Target sequence, a bacterial DUF4258 domain-containing protein: MTVKVHPHARERMRERGASENQVMKTVETGERFPAKFGRSGFRRNFVFDGVWRGKEYKTKQIEVYGVEEAANFIVISVVVKYF

Starting sequence, a 94-residue minibinder: SKKFSKKEIRQILREILKEAKAYFEANGGKVSEKKMMAYVKKLFKKHGVTEPNPILLKAMAQMVKEGFNAGTLEELVEMAEDFFMVFNPKYVNN

In silico complex, binder last:
């Protein structure tokens, strides 16, 4: 399955601090979630150990949502959480 | 078609998600995806979005059924906005 990122999602990635590599890893190696949504999203945690907007966090979590189209997964929305 | 600002779209989406969740809960959490999509479509029409894309409707139905357990209302609004912008651009101000 080929992962493609919609231009709108790419702009949101920049705003929220998600790299293309992190998004690709999330879809390729992350867990599907919520499991009860079927295939509505992918989620993966990354070691962060850094500062985001003036506050320290240990973990960055990437959530990726999109649509499946034939052999492609088109990324529409990326959510970044810190904790 | 009427066009909306990004701020207006977010507010419309917030109101729809809240109303749809109330509908879902009032039915004991036993509303099919198809019925949720139909209800969300009705709410969009009330706000002047007369032909919302089915991909957006499906995404929002899924958000109502399980998304509130996985994220906050504002997180769901941001995701819904992304789907709105991608699949319903004719309603968006340039």
């Amino acid at each position: 399955m080929t992962v493609k990122v919609h231009p709108h999602a790419r702009e949101r990635m920049r705003e929220r601090g998600a790299s293309e590599n992190q998004v690709m890893k999330t879809v390729e190696t992350g867990e599907r979630f919520p499991a009860k949504f079927g295939r509505s999203g992918f989620r993966r945690n990354f070691v962060f150990d850094g500062v985001w907007r003036g506050k320290e966090y240990k973990t960055k979590q990437i959530e990726v949502y999109g649509v499946e189209e034939a052999a492609n997964f088109i990324v529409i929305s990326v959510v970044v959480k810190y904790f | 078609s009427k066009k909306f600002s990004k701020k207006e779209i977010r507010q419309i989406l917030r109101e729809i998600l809240k109303e749809a969740k109330a509908y879902f809960e009032a039915n004991g959490g036993k509303v099919s995806e198809k019925k949720m999509m139909a209800y969300v479509k009705k709410l969009f029409k009330k706000h002047g979005v007369t032909e919302p894309n089915p991909i957006l409707l499906k995404a929002m139905a899924q958000m109502v059924k399980e998304g509130f357990n996985a994220g906050t209302l504002e997180e769901l609004v941001e995701m819904a906005e992304d789907f709105f912008m991608v699949f319903n651009p004719k309603y968006v101000n340039n």

The target site combines a strand surface (including Y65, V67, I76 and V79), helical residues H8, R12 and R16, and a loop carrying P34 and F37. The starting binder meets it mainly through helix 4, while helix 3 reaches the loop. All structures and binding effects described here are computed predictions, not laboratory measurements. Each candidate is made from, and compared with, the parent, meaning the best design so far.

The first candidate mutates D to N at position 82 and F to V at position 83, and predicted affinity falls. On binder helix 4, D82 forms a salt bridge with target R12 and hydrogen bonds with target H8 and S77; the neutral amide keeps only the bond to H8. Valine gives up most of the ring's packing against target G66 and I76, and the binder shifts. Either loss could be responsible.

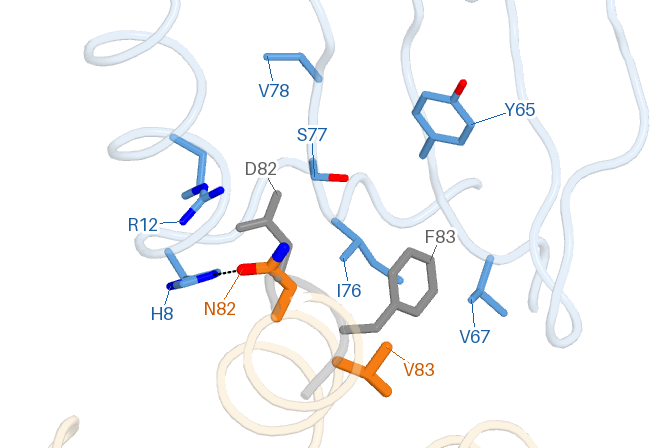
D to N at position 82 and F to V at position 83 near target H8, R12 and I76, with old side chains gray, new ones orange and target residues blue. Dashes in these pictures mark polar contacts in a single prediction; the text counts only contacts that most of the models share.

Pairing E to D at position 66 with F to W at position 87 is predicted to be strongly deleterious. In the parent, binder E66 only grazes target F37, while binder F87 rests on target V67 and I76. Tryptophan may be too large there, but this candidate has no reliable placement in which to check.

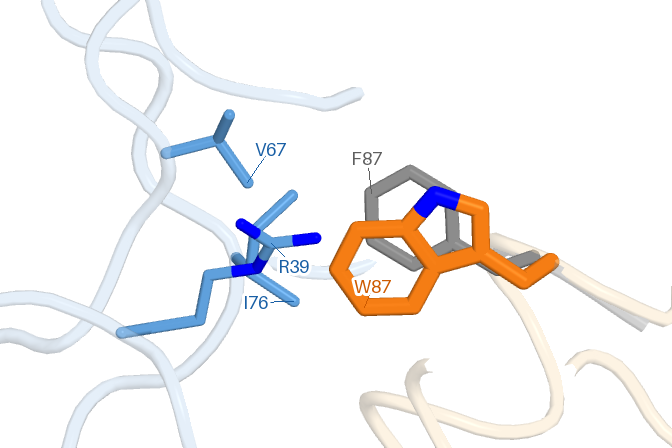
F to W at position 87, with target R39, V67 and I76.

With M to I at position 63 and E to A at position 75, predicted affinity is essentially unchanged. Position 63 loses a marginal contact with target F37, and alanine removes the salt bridge to target K81, while binder F83 gains contact with target S77. That salt bridge appears dispensable here. Neither mutation is kept.

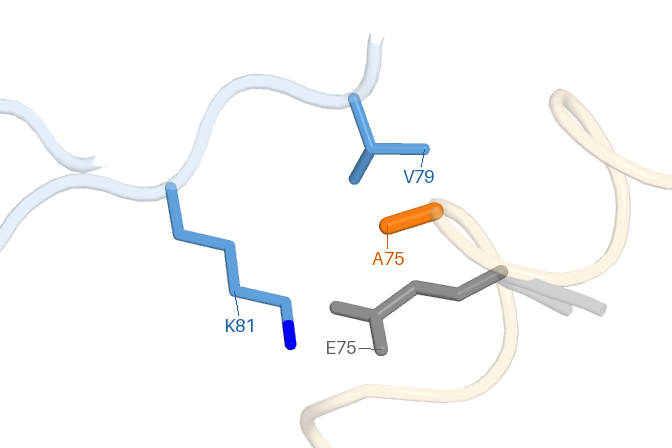
E to A at position 75, with target V79 and K81.

The next candidate combines E to I at position 66, E to S at position 75 and V to H at position 86. The modelled interface deteriorates sharply. Binder V86 normally sits among target H6, H8 and I76, where a larger, polar ring might fit poorly. The new complex is too uncertain to assign a cause.

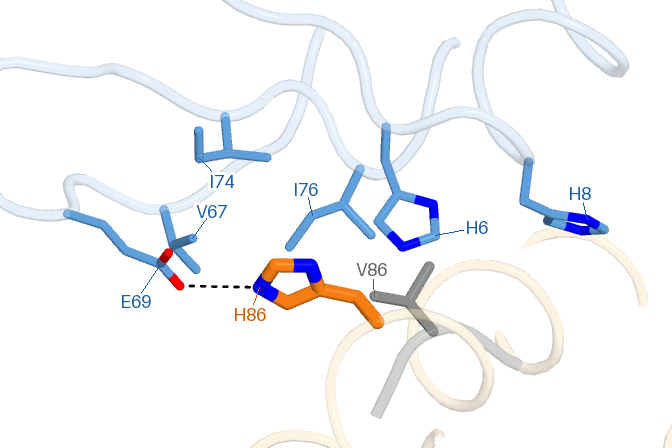
V to H at position 86, with target H6, H8 and I76.

Mutating A to W at position 70, M to S at position 85 and F to M at position 87 is predicted to diminish binding. Tryptophan reaches from a binder loop to target K36 and F37, and serine still meets target H8. Methionine, however, retains little of the ring's packing on target V67 and I76, a loss that may outweigh the new contacts.

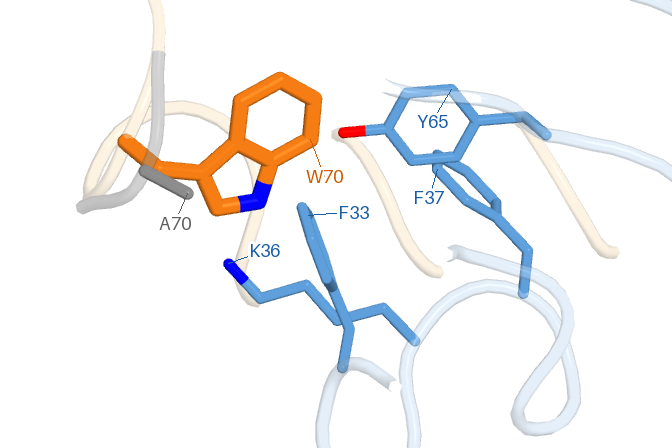
A to W at position 70, with target F33, K36, F37 and Y65.

With K to L at position 65 and E to D at position 66, the modelled interface improves. On binder helix 3, lysine had no stable partner, whereas leucine lies against target F37, a natural match for a hydrophobic side chain. The shorter aspartate meets target P34, and binder Q62 gains a hydrogen bond to target S40. Both mutations are carried forward. Since this design accommodates D66, tryptophan at position 87 looks the likelier cause of the earlier pair's decline.

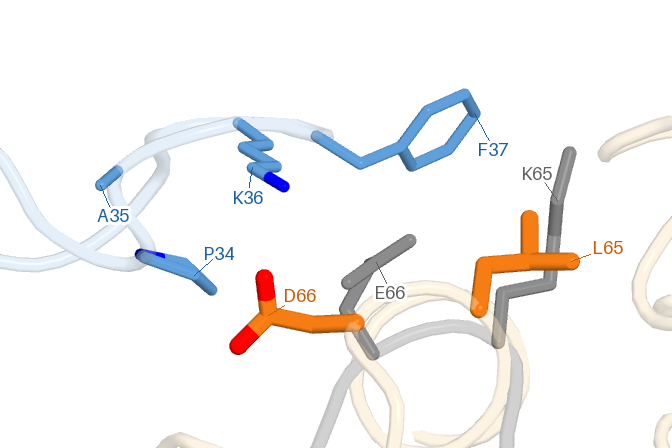
K to L at position 65 and E to D at position 66, with target P34 and F37.

Next come N to S at position 69, M to I at position 79 and E to F at position 81, and predicted affinity rises substantially. The contacts do not explain it: isoleucine covers target Y65 and V79 as methionine did, phenylalanine only skims target H8 and R12, and serine has no lasting contact. Some contacts with target F37 and S40 even disappear. This candidate becomes the parent.

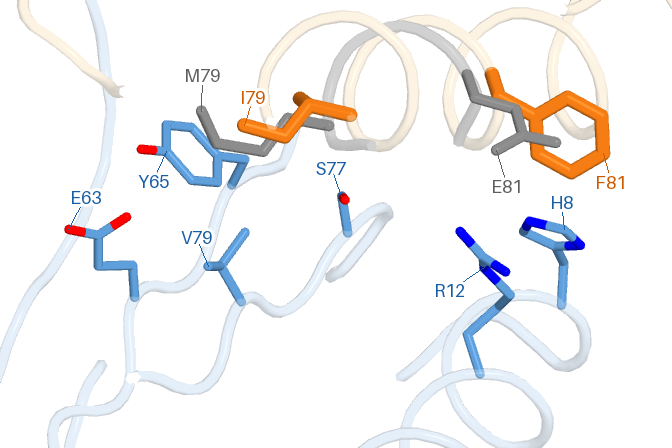
M to I at position 79 and E to F at position 81, with target H8, R12, Y65 and V79.

Together, E to I at position 78, F to V at position 83 and V to M at position 86 are predicted to be highly deleterious. They remove the acid facing target R12, shrink the ring lying on target Y65, G66 and I76, and lengthen a side chain beside target H6 and H8. Any of these could disturb helix 4, and no dependable binding arrangement emerges.

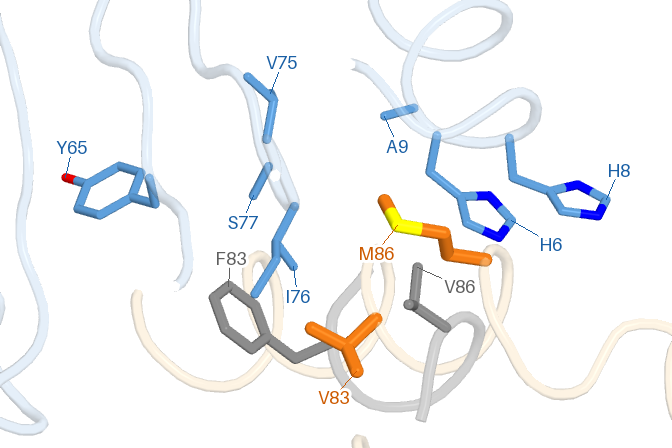
F to V at position 83 and V to M at position 86, with target H6, H8, Y65 and I76.

After Q to D at position 62, F to L at position 81 and V to L at position 86, predicted affinity falls steeply. Position 62 stays peripheral, and position 81 loses its faint contacts. Binder L86 keeps target H6 and I76 but loses H8, as does binder M85, while binder D82 comes off target I76. Poorer seating of helix 4 around that histidine is a plausible cause.

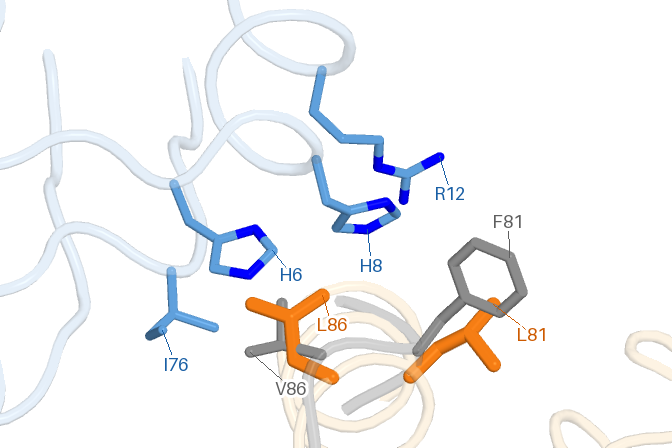
F to L at position 81 and V to L at position 86, with target H6, H8, R12 and I76.

Changing Q to E at position 62 and A to P at position 70 is predicted to be neutral. Glutamate, like glutamine, only brushes target F37 and S40. Proline's backbone gains a hydrogen bond to target K81 without evident benefit, and the parent stays.

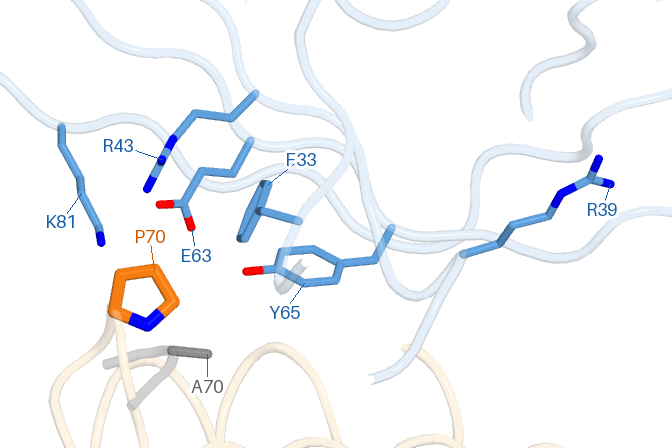
A to P at position 70, with target E63, Y65 and K81.

With M to Q at position 63 and F to P at position 87, the modelled interface deteriorates severely. Glutamine gains a hydrogen bond to the backbone of target F37, but proline abandons target V67 and I76 and may distort the end of helix 4. The binder moves, and its L65 leaves target F37.

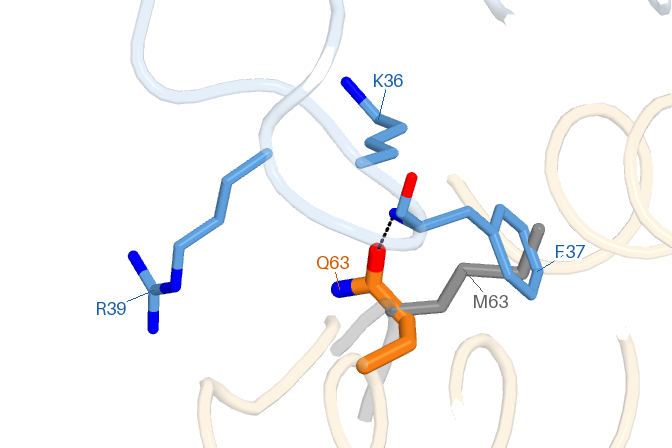
M to Q at position 63, with target K36, F37 and R39.

A candidate carrying A to Q at position 70, I to V at position 79 and F to H at position 87 leaves predicted affinity about level. Glutamine lies against target F33 and P34 and hydrogen bonds to target Y65 and, through its backbone, K81. Meanwhile valine loses target V79 and histidine loses target V67. Gains and losses may cancel, and none of the mutations is retained.

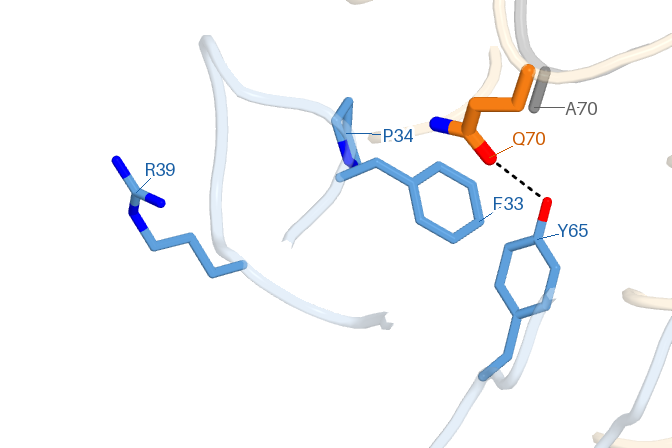
A to Q at position 70, with target F33, P34 and Y65.

Introducing I to R at position 79, D to P at position 82 and M to E at position 85 is predicted to diminish binding greatly. The binder adopts a different orientation, with its new arginine beside the like-charged target R39. Proline, a poor fit within a helix, erases the aspartate's hydrogen bonds and its salt bridges to target R12 and R16. A new bridge from binder E85 to target R12 apparently cannot compensate.

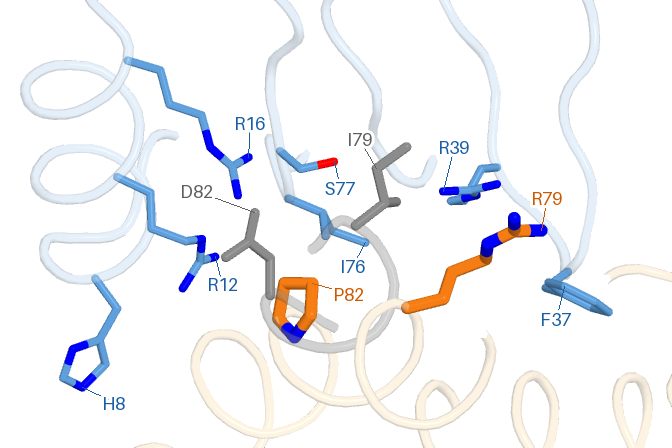
I to R at position 79 and D to P at position 82, with target R12, R16, F37 and R39.

The following candidate has A to W at position 59, I to W at position 79 and F to Y at position 81. Predicted affinity falls a long way. Both tryptophans gather on target F37 and R39, and tyrosine meets target H8, but the binder shifts and its D82 no longer lies against target H8 and R12. The added bulk seems to buy loop contacts at the expense of the existing fit.

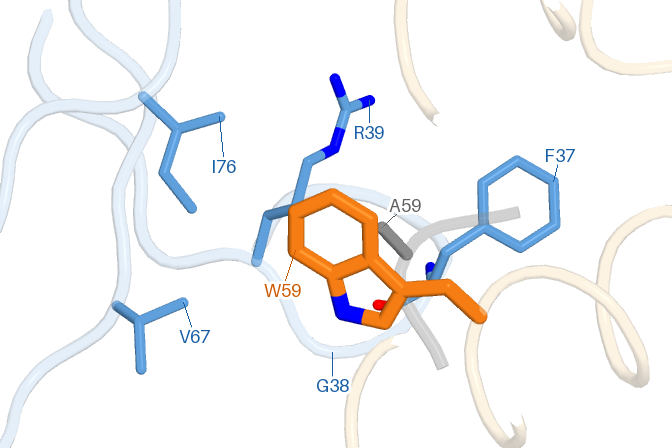
A to W at position 59, with target F37, R39, V67 and I76.

Combining E to V at position 33, A to I at position 70 and M to Y at position 85 is predicted to boost binding. Valine on binder helix 2 settles against target F37. Isoleucine, replacing a scarcely engaged alanine, covers target F33, P34 and Y65, with a backbone hydrogen bond to target K81. Tyrosine keeps the contact with target H8. Better coverage of nonpolar rings probably helps, though no mutation is isolated, and all three enter the parent.

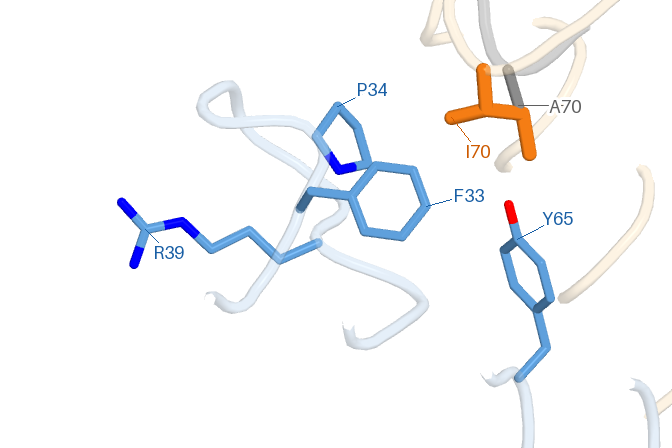
A to I at position 70, with target F33, P34 and Y65.

With D to K at position 82, F to Y at position 83 and F to L at position 87, the modelled interface deteriorates drastically. Lysine puts a positive charge beside target R12, probably turning attraction into repulsion. Tyrosine bonds to the backbone of target F37, leucine keeps only target I76, and in the shifted complex binder I70 leaves target F33 and P34.

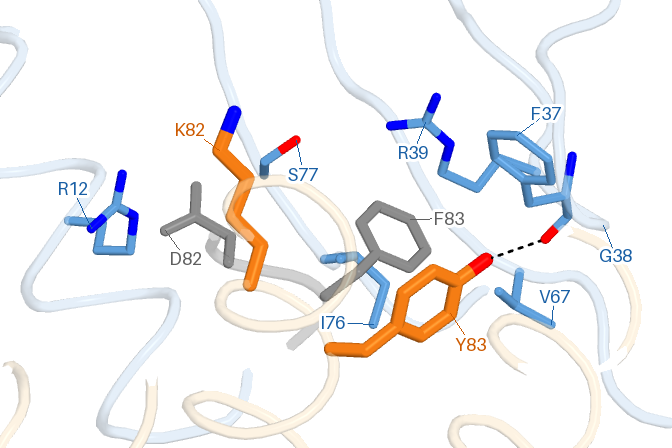
D to K at position 82 and F to Y at position 83, with target R12, F37, I76 and S77.

Mutating V to M at position 33, E to Y at position 78 and D to E at position 82 is predicted to be very deleterious. Methionine loses target F37, and tyrosine trades salt bridges with target R12 and R16 for packing and a bond to the backbone of target V78. Binder E82 still pairs with target R12 but loses the R16 bridge and the S77 hydrogen bond, suggesting that length matters as well as charge.

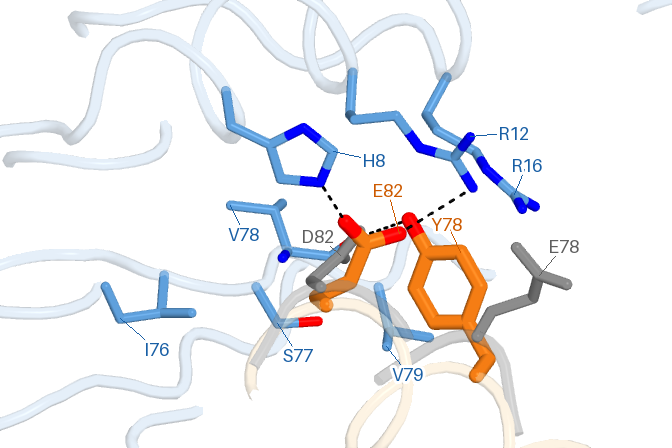
E to Y at position 78 and D to E at position 82, with target R12, R16, S77 and V78.

With Q to E at position 62, I to E at position 79 and Y to M at position 85, predicted affinity falls. Binder E62 meets target F37, and methionine keeps target H8. Binder E79 leaves target Y65 and V79 for a salt bridge with target R39, and the displaced binder loses its I70 packing. A charge likely suits that nonpolar patch poorly.

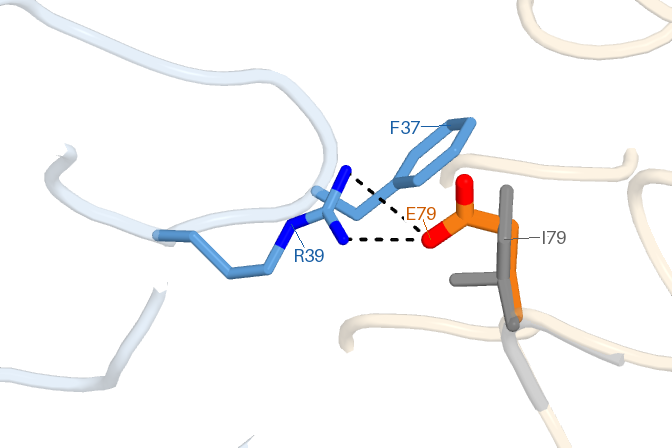
I to E at position 79, with target F37 and R39 and the old binder overlaid on the new pose.

The best design overall is the parent formed by the mutations to V33, I70 and Y85, which also inherits L65, D66, S69, I79 and F81. Its interface is confidently modelled and is predicted to be far better than that of the start.

Final sequence: SKKFSKKEIRQILREILKEAKAYFEANGGKVSVKKMMAYVKKLFKKHGVTEPNPILLKAMAQMVLDGFSIGTLEELVEIAFDFFYVFNPKYVNN

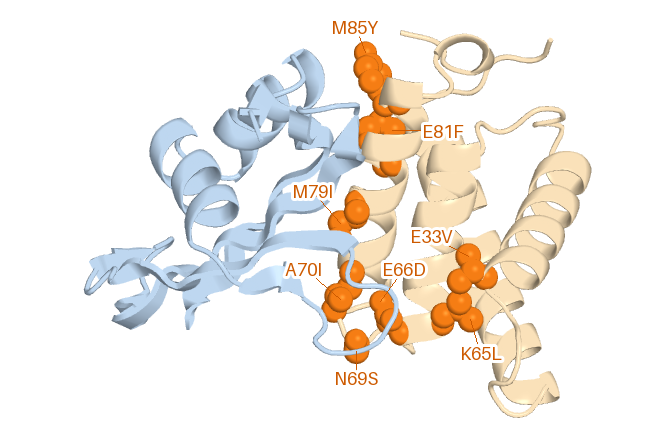
The final complex, with the target pale blue, the binder pale orange and side chains that differ from the start as orange spheres.

Against this target, the predictions favor a helix that offers both acids and hydrophobic side chains. Binder E78 and D82 pair with target R12 and R16, and the short aspartate also bonds to target H8 and S77. Every candidate replacing either acid fares worse, although always alongside other mutations. Over the target strands, the preferred binder residues are a medium-sized hydrophobic one at 79, phenylalanine at 83, compact valine at 86 and phenylalanine at 87, where histidine is tolerated in one combination.

Around that core, the predictions favor aliphatic side chains at binder positions 33, 65 and 70, facing target F37 or the patch formed by target F33, P34 and Y65. The salt bridge from binder position 75 appears optional. They disfavor proline in helix 4, a positive charge at 82, and a charged or very bulky residue at 79. Extra contacts with target F37 and R39 bring no net predicted gain when they come with a displaced binder.